Client: What is the target?

Consultant: An acyl carrier protein (ACP) from Coprothermobacter, possibly just one domain of it. Such proteins ferry growing acyl chains between enzymes.

Client: Here is its sequence: MMEMVKSLLEENGYPTEGLTEETSFESLGVDSLGLVDLTLSLEQKGYTIPEEKLSEIKTVGDLLRVLGGNA

And here is the starting 94-residue minibinder: SRERRRRAEEILFVFFIRLMRELLALVAEDPEAYPPERVRARFEQFAAEKLRFAAEILAEEGVSEEEVREIMEEQKAEHLAQFLARLERERRNN

Predicted complex (target, then binder):
């Protein structure tokens, strides 16, 4: 799934150099509206993230956990 | 009370996330209908409409109406600035 997250970030114009699970979205320049953009892109790929979970997503690892727990 | 404030911030965050998703769709359909002034008015109206509802919900959590208003104003300002900055970038691309 890390490869998908890298692709997602690149598609939305964010850097992916040196990306790890500890990388914060803030450090990549992803703000609240940027997270909305990422969720819309994920929906196009068939992944739904509940909006209430967005406040819990601070790092790439947080996103991976939510994607892995997707019901 | 710090835990309660954080929970209030999370709830209000979701409100503005939903607003921004709606506005992104509306702007995509008709970009010229949403000059900065209209976007600002929508955020102001939204915050005013949701304040009472949010205060009622969060009162059960022990959060005062004054705290809810403070957080609402903070989040409104933050998210409006993000939205306006994005609209400015899109206009420069045209």
């Amino acid at each position: 799934m890390m490869e998908m997250v890298k692709s997602l970030l690149e598609e939305n114009g964010y850097p992916t150099e040196g990306l790890t699970e500890e990388t914060s979205f803030e450090s990549l320049g992803v703000d609240s509206l940027g997270l909305v953009d990422l969720t819309l892109s994920l929906e196009q790929k068939g992944y739904t993230i509940p909006e209430e979970k967005l406040s819990e997503i601070k790092t790439v690892g947080d996103l991976l956990r939510v994607l892995g727990g997707n019901a | 009370s710090r835990e309660r404030r954080r929970r209030a911030e999370e709830i209000l965050f979701v409100f503005f996330i939903r607003l921004m998703r709606e506005l992104l769709a509306l702007v995509a359909e008709d970009p010229e209908a949403y000059p900065p002034e209209r976007v600002r008015a929508r955020f102001e109206q939204f915050a005013a409409e949701k304040l009472r509802f949010a205060a009622e919900i969060l009162a059960e959590e022990g959060v005062s109406e004054e705290e809810v208003r403070e957080i609402m104003e903070e989040q409104k300002a933050e998210h409006l600035a993000q939205f306006l900055a994005r609209l400015e970038r899109e206009r420069r691309n045209n």

Where does it sit?

Consultant: Its first and third helices lie against the target's loop residue Asp31 and helical residues from Ser32 to Glu43 and Glu51 to Ser55, a surface mixing hydrophobic and acidic side chains. All structures and outcomes here are computed rather than measured, with each swap's effect inferred from how a predicted interface scores.

Client: What happens with p.Met20Tyr and p.Gln82Ser in the binder?

Consultant: Binder Met20 rests on target Ser32 and Leu33, while Gln82 touches Asp31 and hydrogen-bonds to the backbone of Ser32 and Leu33. The mutant scores far below the starting design, with no reliable placement on the target. Tyrosine may be too bulky, or serine too short.

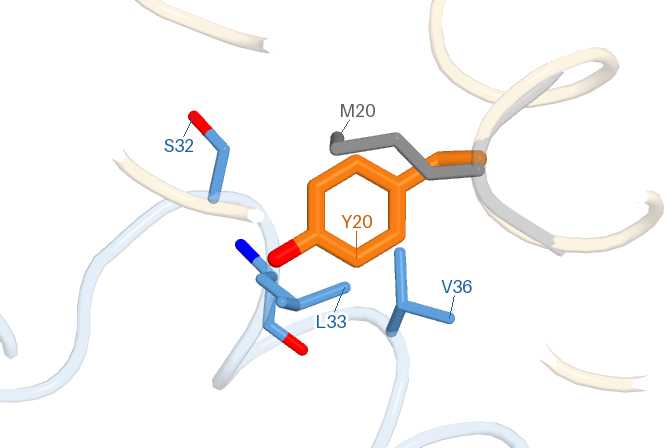
The p.Met20Tyr swap, overlaid on the earlier pose near target Ser32, Leu33 and Val36, with the old side chain gray, the new one orange and target residues blue. The close-ups each come from a single predicted structure, whose polar contacts are dashed; the discussion ignores those that don't recur across predictions.

Client: And p.Glu10Ser, p.Phe13Val and p.Gln82Met?

Consultant: Besides Gln82, this replaces Glu10, which grazes target Ser55, and Phe13, which covers Ser32, Leu54 and Ser55. Predicted binding is reduced, and the pose is uncertain. Valine offers less surface than phenylalanine, which could contribute.

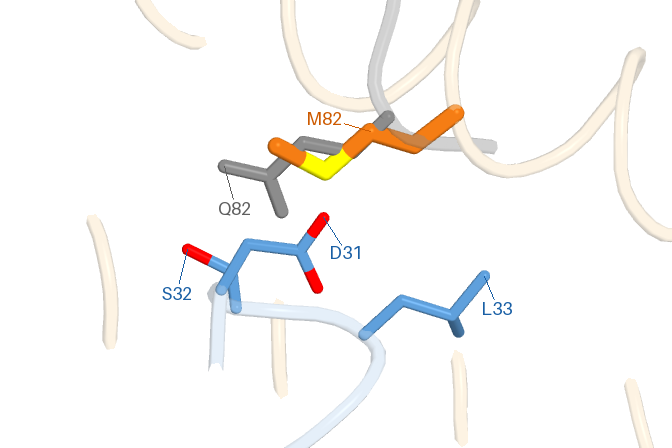
The p.Gln82Met swap beside target Asp31, Ser32 and Leu33.

Client: What about p.Glu10Thr, p.Phe13Tyr and p.Gln82Asn?

Consultant: The same contacts with the target's Ser55, Leu54 and Asp31 to Leu33 are at stake. This mutant is inferior by the score and has no dependable pose. Tyrosine's added hydroxyl or asparagine's shorter reach might be responsible.

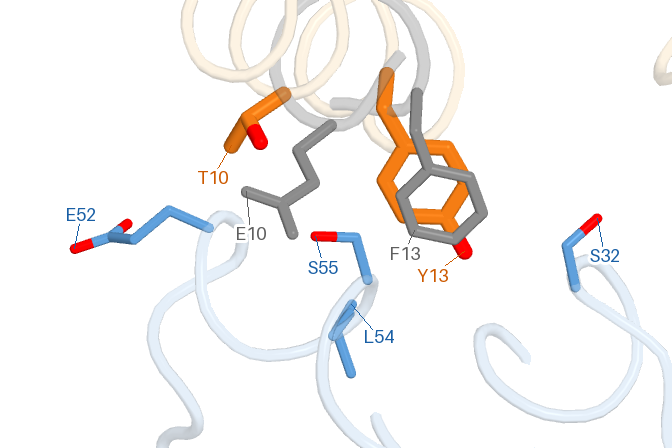
The p.Phe13Tyr and p.Glu10Thr swaps near target Ser32, Leu54 and Ser55.

Client: How do p.Met20Leu and p.Gln82Glu fare?

Consultant: Both old residues meet target Ser32 and Leu33, and Gln82 also touches Asp31. The modelled interaction gets weaker, leaving no trustworthy contacts to inspect. A negative charge beside Asp31 is a plausible liability.

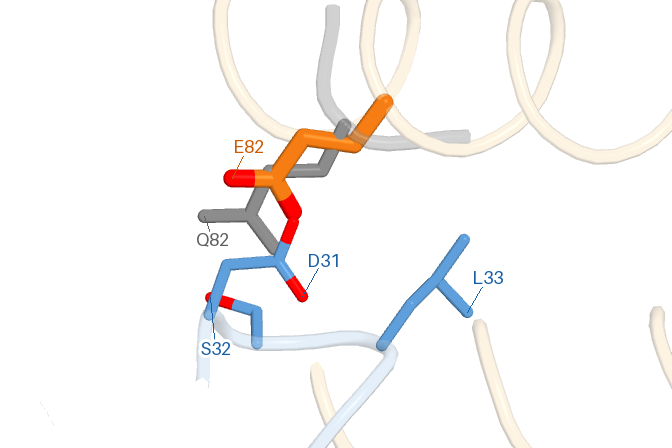
The p.Gln82Glu swap with target Asp31, Ser32 and Leu33.

Client: Take p.Ala48Ser with p.Arg86Phe.

Consultant: Ala48, on the binder's second helix, has no lasting target contact. Arg86 lies on target Leu33 and forms a salt bridge with Asp37. Predicted binding is essentially unchanged, so the starting design remains the current lead. Phe86 still touches Leu33, while the bridge disappears, as does binder Arg21's hydrogen bond to target Thr39. That bridge seems dispensable here, or the ring compensates.

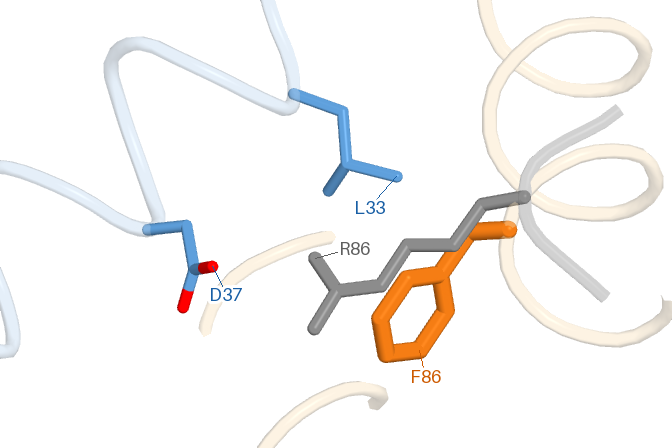
The p.Arg86Phe swap next to target Leu33 and Asp37.

Client: What do p.Glu78Ala and p.Gln82Lys do?

Consultant: Glu78 makes no consistent contact, whereas Gln82 bonds to the target backbone beside Asp31. The mutant is a poorer predicted binder, without a settled pose. Apparently, a positive charge near that aspartate is not enough.

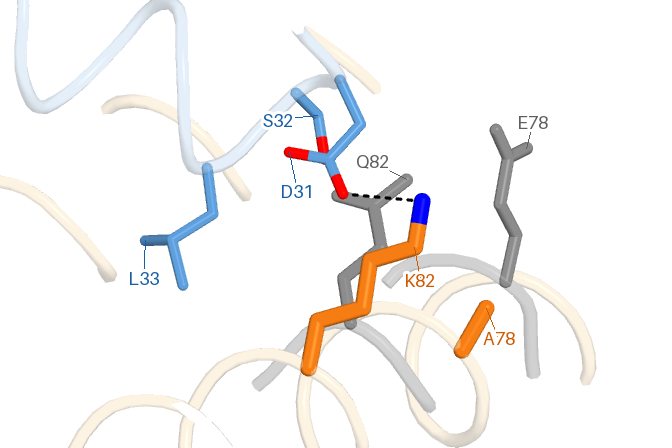
The p.Gln82Lys and p.Glu78Ala swaps, shown with target Asp31, Ser32 and Leu33.

Client: And p.Arg21Glu with p.Leu24Ile?

Consultant: Arg21 touches target Val36, hydrogen-bonds to Thr39 and forms salt bridges with Glu43 and Glu51. Leu24 sits on Leu33. The mutant scores below the current lead, and its placement is unclear. Reversing the charge at 21 probably turns attraction to those glutamates into repulsion.

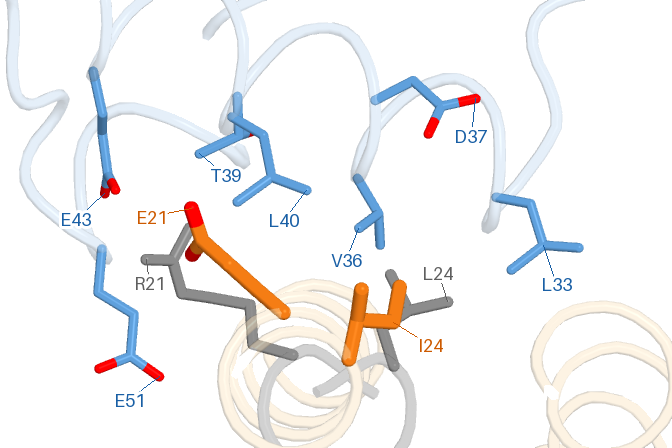
The p.Arg21Glu and p.Leu24Ile swaps facing target Leu33, Val36, Thr39, Glu43 and Glu51.

Client: Suppose we combine p.Phe13Tyr, p.Glu78Ala and p.Gln82Arg.

Consultant: Phe13 covers target Ser32, Leu54 and Ser55, Gln82 meets Asp31 through Leu33, and Glu78 has no regular partner. Predicted binding is greatly reduced, with no credible pose. Both Tyr13 mutants lose ground, but both also replace Gln82, so the cause stays open.

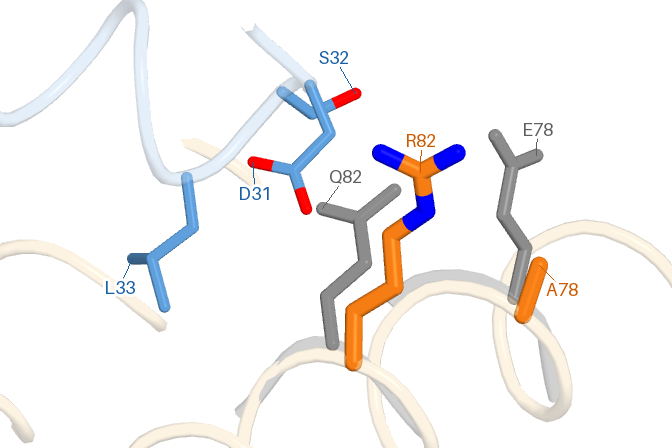
The p.Gln82Arg and p.Glu78Ala swaps, overlaid on the earlier pose near target Asp31, Ser32 and Leu33.

Client: What about p.Phe13Ile and p.His79Gln?

Consultant: Both old residues engage target Ser32, Phe13 by packing and His79 through a hydrogen bond. The modelled interaction gets much weaker, and no pose is convincing. Disturbing both partners of that serine may remove an anchor.

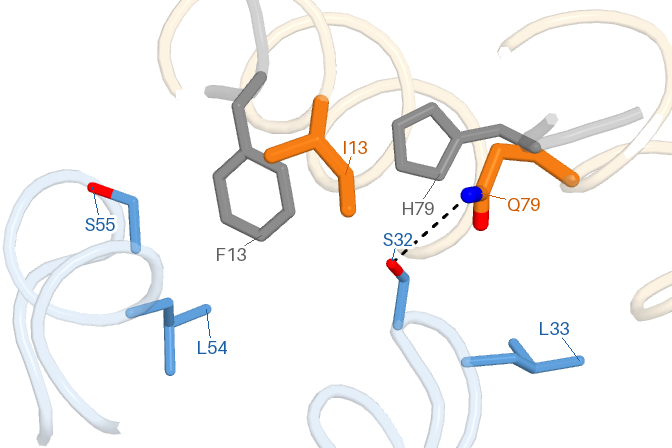
The p.Phe13Ile and p.His79Gln swaps around target Ser32, Leu33, Leu54 and Ser55.

Client: How about p.Val14His, p.Leu24Gln and p.Gln82Val?

Consultant: Val14 touches target Glu52, Leu24 touches Leu33, and Gln82 holds the backbone at Ser32 and Leu33. This mutant is far inferior by the score. With its position on the target unresolved, the contacts offer no explanation.

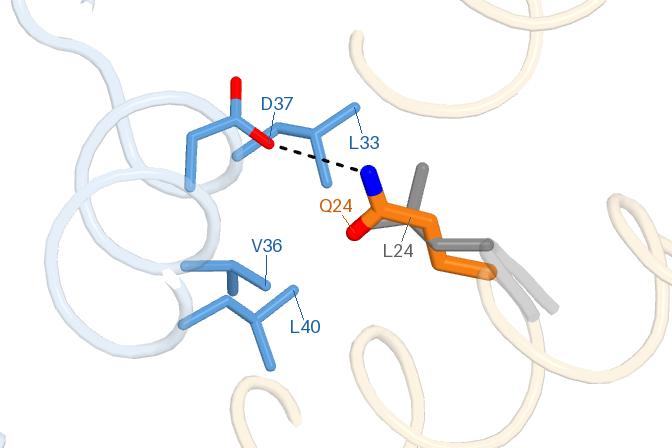
The p.Leu24Gln swap near target Leu33, Val36, Asp37 and Leu40.

Client: What comes of p.Met20Leu and p.Gln82Ile?

Consultant: Again, Met20 lies on target Ser32 and Leu33, and Gln82 bonds to their backbone beside Asp31. The mutant is a better predicted binder and becomes the current lead. Leu20 keeps methionine's contacts, and Ile82 packs against Asp31 and Leu33. Binder Phe13 gains target Leu35 and Ile17 gains Ser32, though Arg21 loses its Thr39 hydrogen bond and Glu51 salt bridge. The earlier Leu20 mutant differs only in having Glu82, so the predictions prefer isoleucine to glutamate there, probably for its uncharged fit against Leu33.

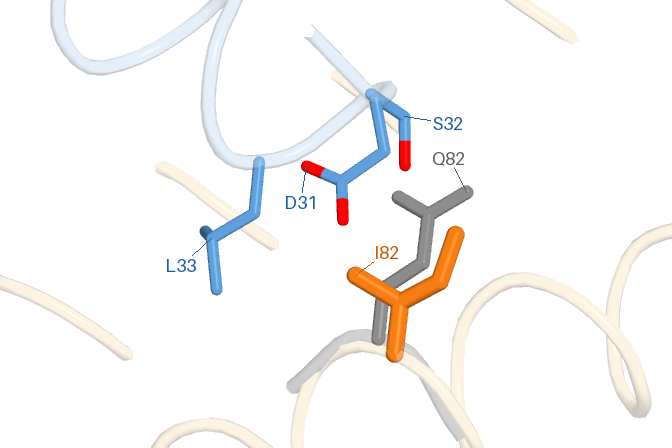
The p.Gln82Ile swap against target Asp31, Ser32 and Leu33.

Client: From there, what about p.Glu10Thr, p.Phe13Val and p.Ile82Arg?

Consultant: Glu10 now touches target Ser55, Phe13 covers Ser32, Leu35 and Ser55, and Ile82 meets Asp31 and Leu33. Predicted binding is reduced. The binder shifts, Thr10 loses contact and Val13 keeps only Ser32. Arg82 touches Leu33 and pairs with Asp37, but Leu20 leaves Ser32 and Leu33 for Leu40. The new contacts seem not to repay the lost packing.

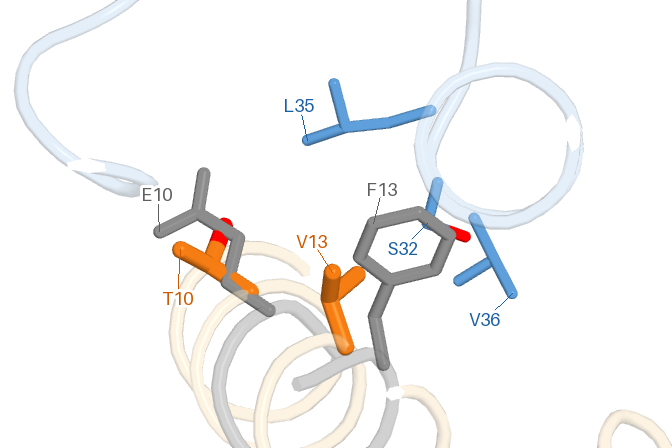
The p.Phe13Val and p.Glu10Thr swaps near target Ser32, Leu35 and Val36, with the earlier binder overlaid on the mutant's pose.

Client: And p.Ile82Gln with p.Asn93Pro?

Consultant: Ile82 rests on target Asp31 and Leu33, while Asn93, near the binder's end, has no stable contact. The mutant scores below the current lead. Gln82 touches Asp31 and regains a hydrogen bond to Leu33's backbone, but no longer packs on that leucine, and Phe13 loses Leu35. This suggests packing is worth more here than the bond, although proline could also disturb the helix end.

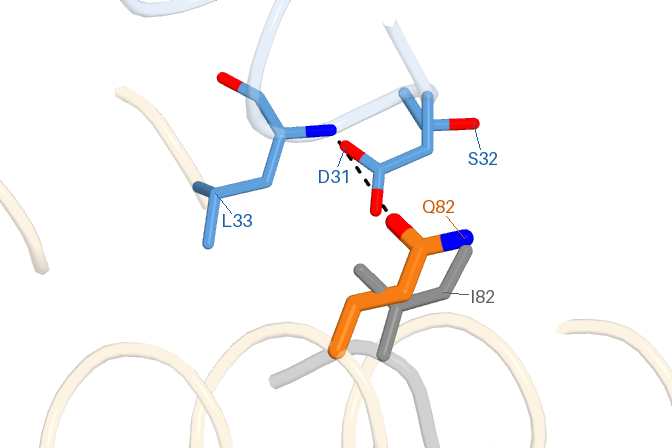
The p.Ile82Gln swap alongside target Asp31, Ser32 and Leu33.

Client: What happens with p.Ile17Trp, p.Leu24Lys and p.Ile71Leu?

Consultant: Ile17 contacts target Ser32 and Val36, Leu24 contacts Leu33, and Ile71 has no steady partner on the target. The modelled interaction gets stronger, making this the current lead. Trp17 spreads across Leu35, Val36, Thr39, Glu51 and Leu54 and hydrogen-bonds to Thr39. Lys24 forms a salt bridge with Asp37 and lies against Leu40, while Ile82 loses Leu33. The broad ring and the complementary charge may both help, but neither is isolated.

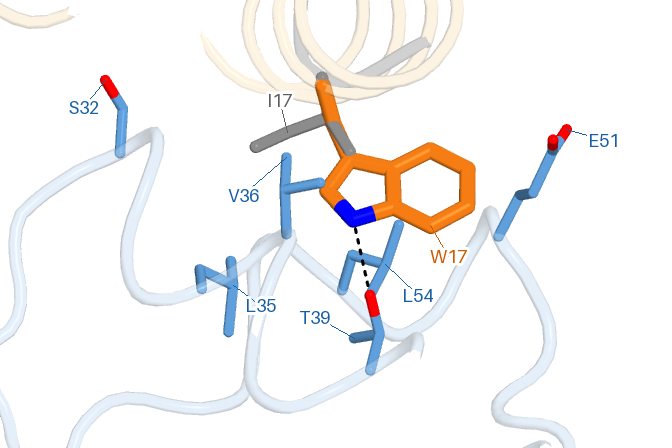
The p.Ile17Trp swap among target Leu35, Val36, Thr39, Glu51 and Leu54.

Client: How do p.Glu10Asp and p.Lys24Glu compare?

Consultant: Glu10 touches target Ser55, and Lys24 pairs with Asp37 beside Leu40. This is a much poorer predicted binder, lacking a reliable pose. Repulsion between Glu24 and Asp37 is the likeliest cause, though Asp10 may contribute.

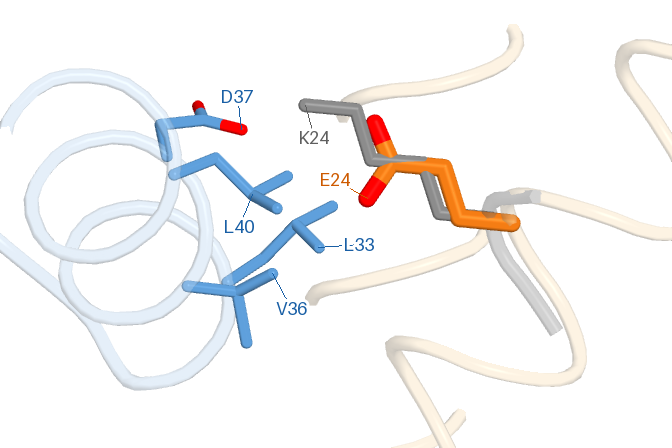
The p.Lys24Glu swap, overlaid on the earlier pose near target Leu33, Asp37 and Leu40.

Client: Consider p.Val14Ser and p.Arg18Glu.

Consultant: Both old residues meet target Glu51, Val14 by packing and Arg18 through a salt bridge. The mutant scores far below the current lead. Both replacements still touch Glu51, but Glu18 brings a like charge close to it, and Trp17 loses its contact there. Repulsion probably accounts for much of the drop.

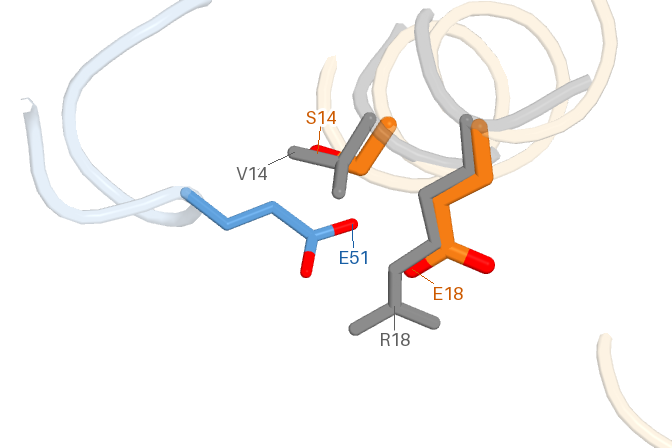
The p.Arg18Glu and p.Val14Ser swaps beside target Glu51.

Client: What of p.Arg18Met and p.Arg21Met?

Consultant: Arg18 pairs with target Glu51, while Arg21 pairs with Glu43 and touches Val36. Predicted binding is sharply reduced. Met18 packs against Glu51 and Met21 against Val36 and Thr39, but the salt bridges are gone, and binder Phe13 slips off Leu54 and Ser55. Long neutral side chains seem unable to replace this pair of positive charges.

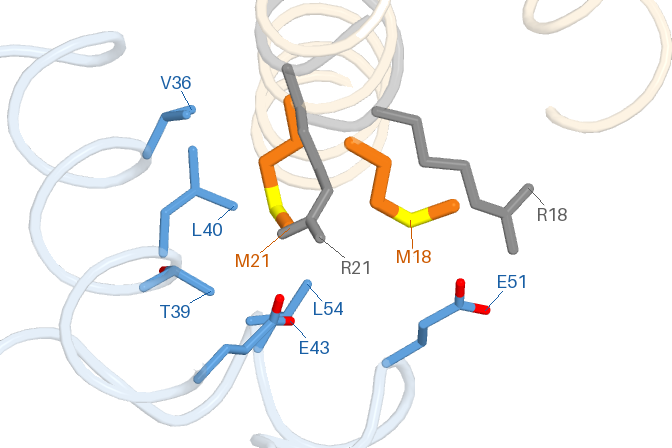
The p.Arg21Met and p.Arg18Met swaps facing target Val36, Thr39, Glu43 and Glu51.

Client: And p.Glu10Asn with p.Ala47Val?

Consultant: Glu10 touches target Ser55, and Ala47, on the second helix, has no persistent contact. The mutant is superior by the score and becomes the current lead. Asn10 still touches Ser55, Val47 makes no steady contact, and Trp17 loses Leu35 and its Thr39 hydrogen bond. The contacts do not explain the gain. Shedding a negative charge near an acidic target might help, but Ser10 and Thr10 also do that, in mutants that lose ground with other swaps aboard.

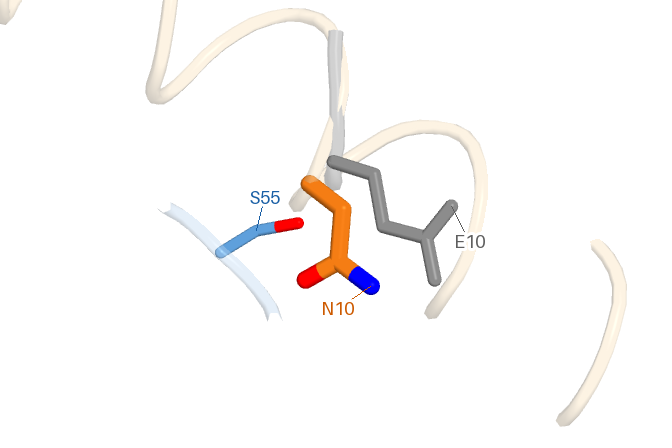
The p.Glu10Asn swap next to target Ser55.

Client: Which design is best overall?

Consultant: That last one, carrying p.Glu10Asn, p.Ile17Trp, p.Met20Leu, p.Leu24Lys, p.Ala47Val, p.Ile71Leu and p.Gln82Ile. It scores far above the start and has a confidently predicted interface. Its sequence is: SRERRRRAENILFVFFWRLLRELKALVAEDPEAYPPERVRARFEQFVAEKLRFAAEILAEEGVSEEEVRELMEEQKAEHLAIFLARLERERRNN

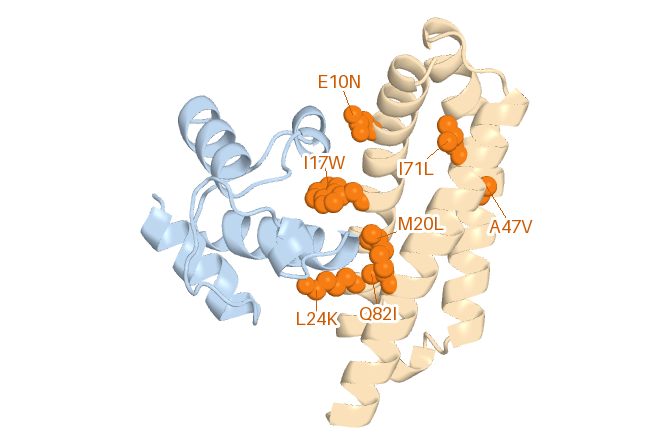
The whole final complex, with the target pale blue, the binder pale orange and side chains that differ from the start as orange spheres.

Client: So what does this target want from a binder?

Consultant: The predictions favor hydrophobic packing flanked by positive charges. On the binder's first helix, Phe13 covers target Ser32 and Leu35, the large ring of Trp17 spans Val36, Thr39, Glu51 and Leu54, and Leu20 sits on Ser32 and Leu33. On the third, Ile82 and Phe83 close around Leu33, and His79 hydrogen-bonds to Ser32. Binder Arg18, Arg21 and Lys24 pair with target Glu51, Glu43 and Asp37, respectively. Arg86 also reaches Asp37, though phenylalanine is tolerated there in the starting design.

The predictions argue against acidic residues at binder positions 18, 21, 24 and 82, against neutralizing Arg18 and Arg21 together, and against shrinking Phe13. At 82, hydrophobicity alone is no guarantee, since the methionine and valine mutants score lower. Every mutant combines swaps, so these preferences for individual positions remain inferences.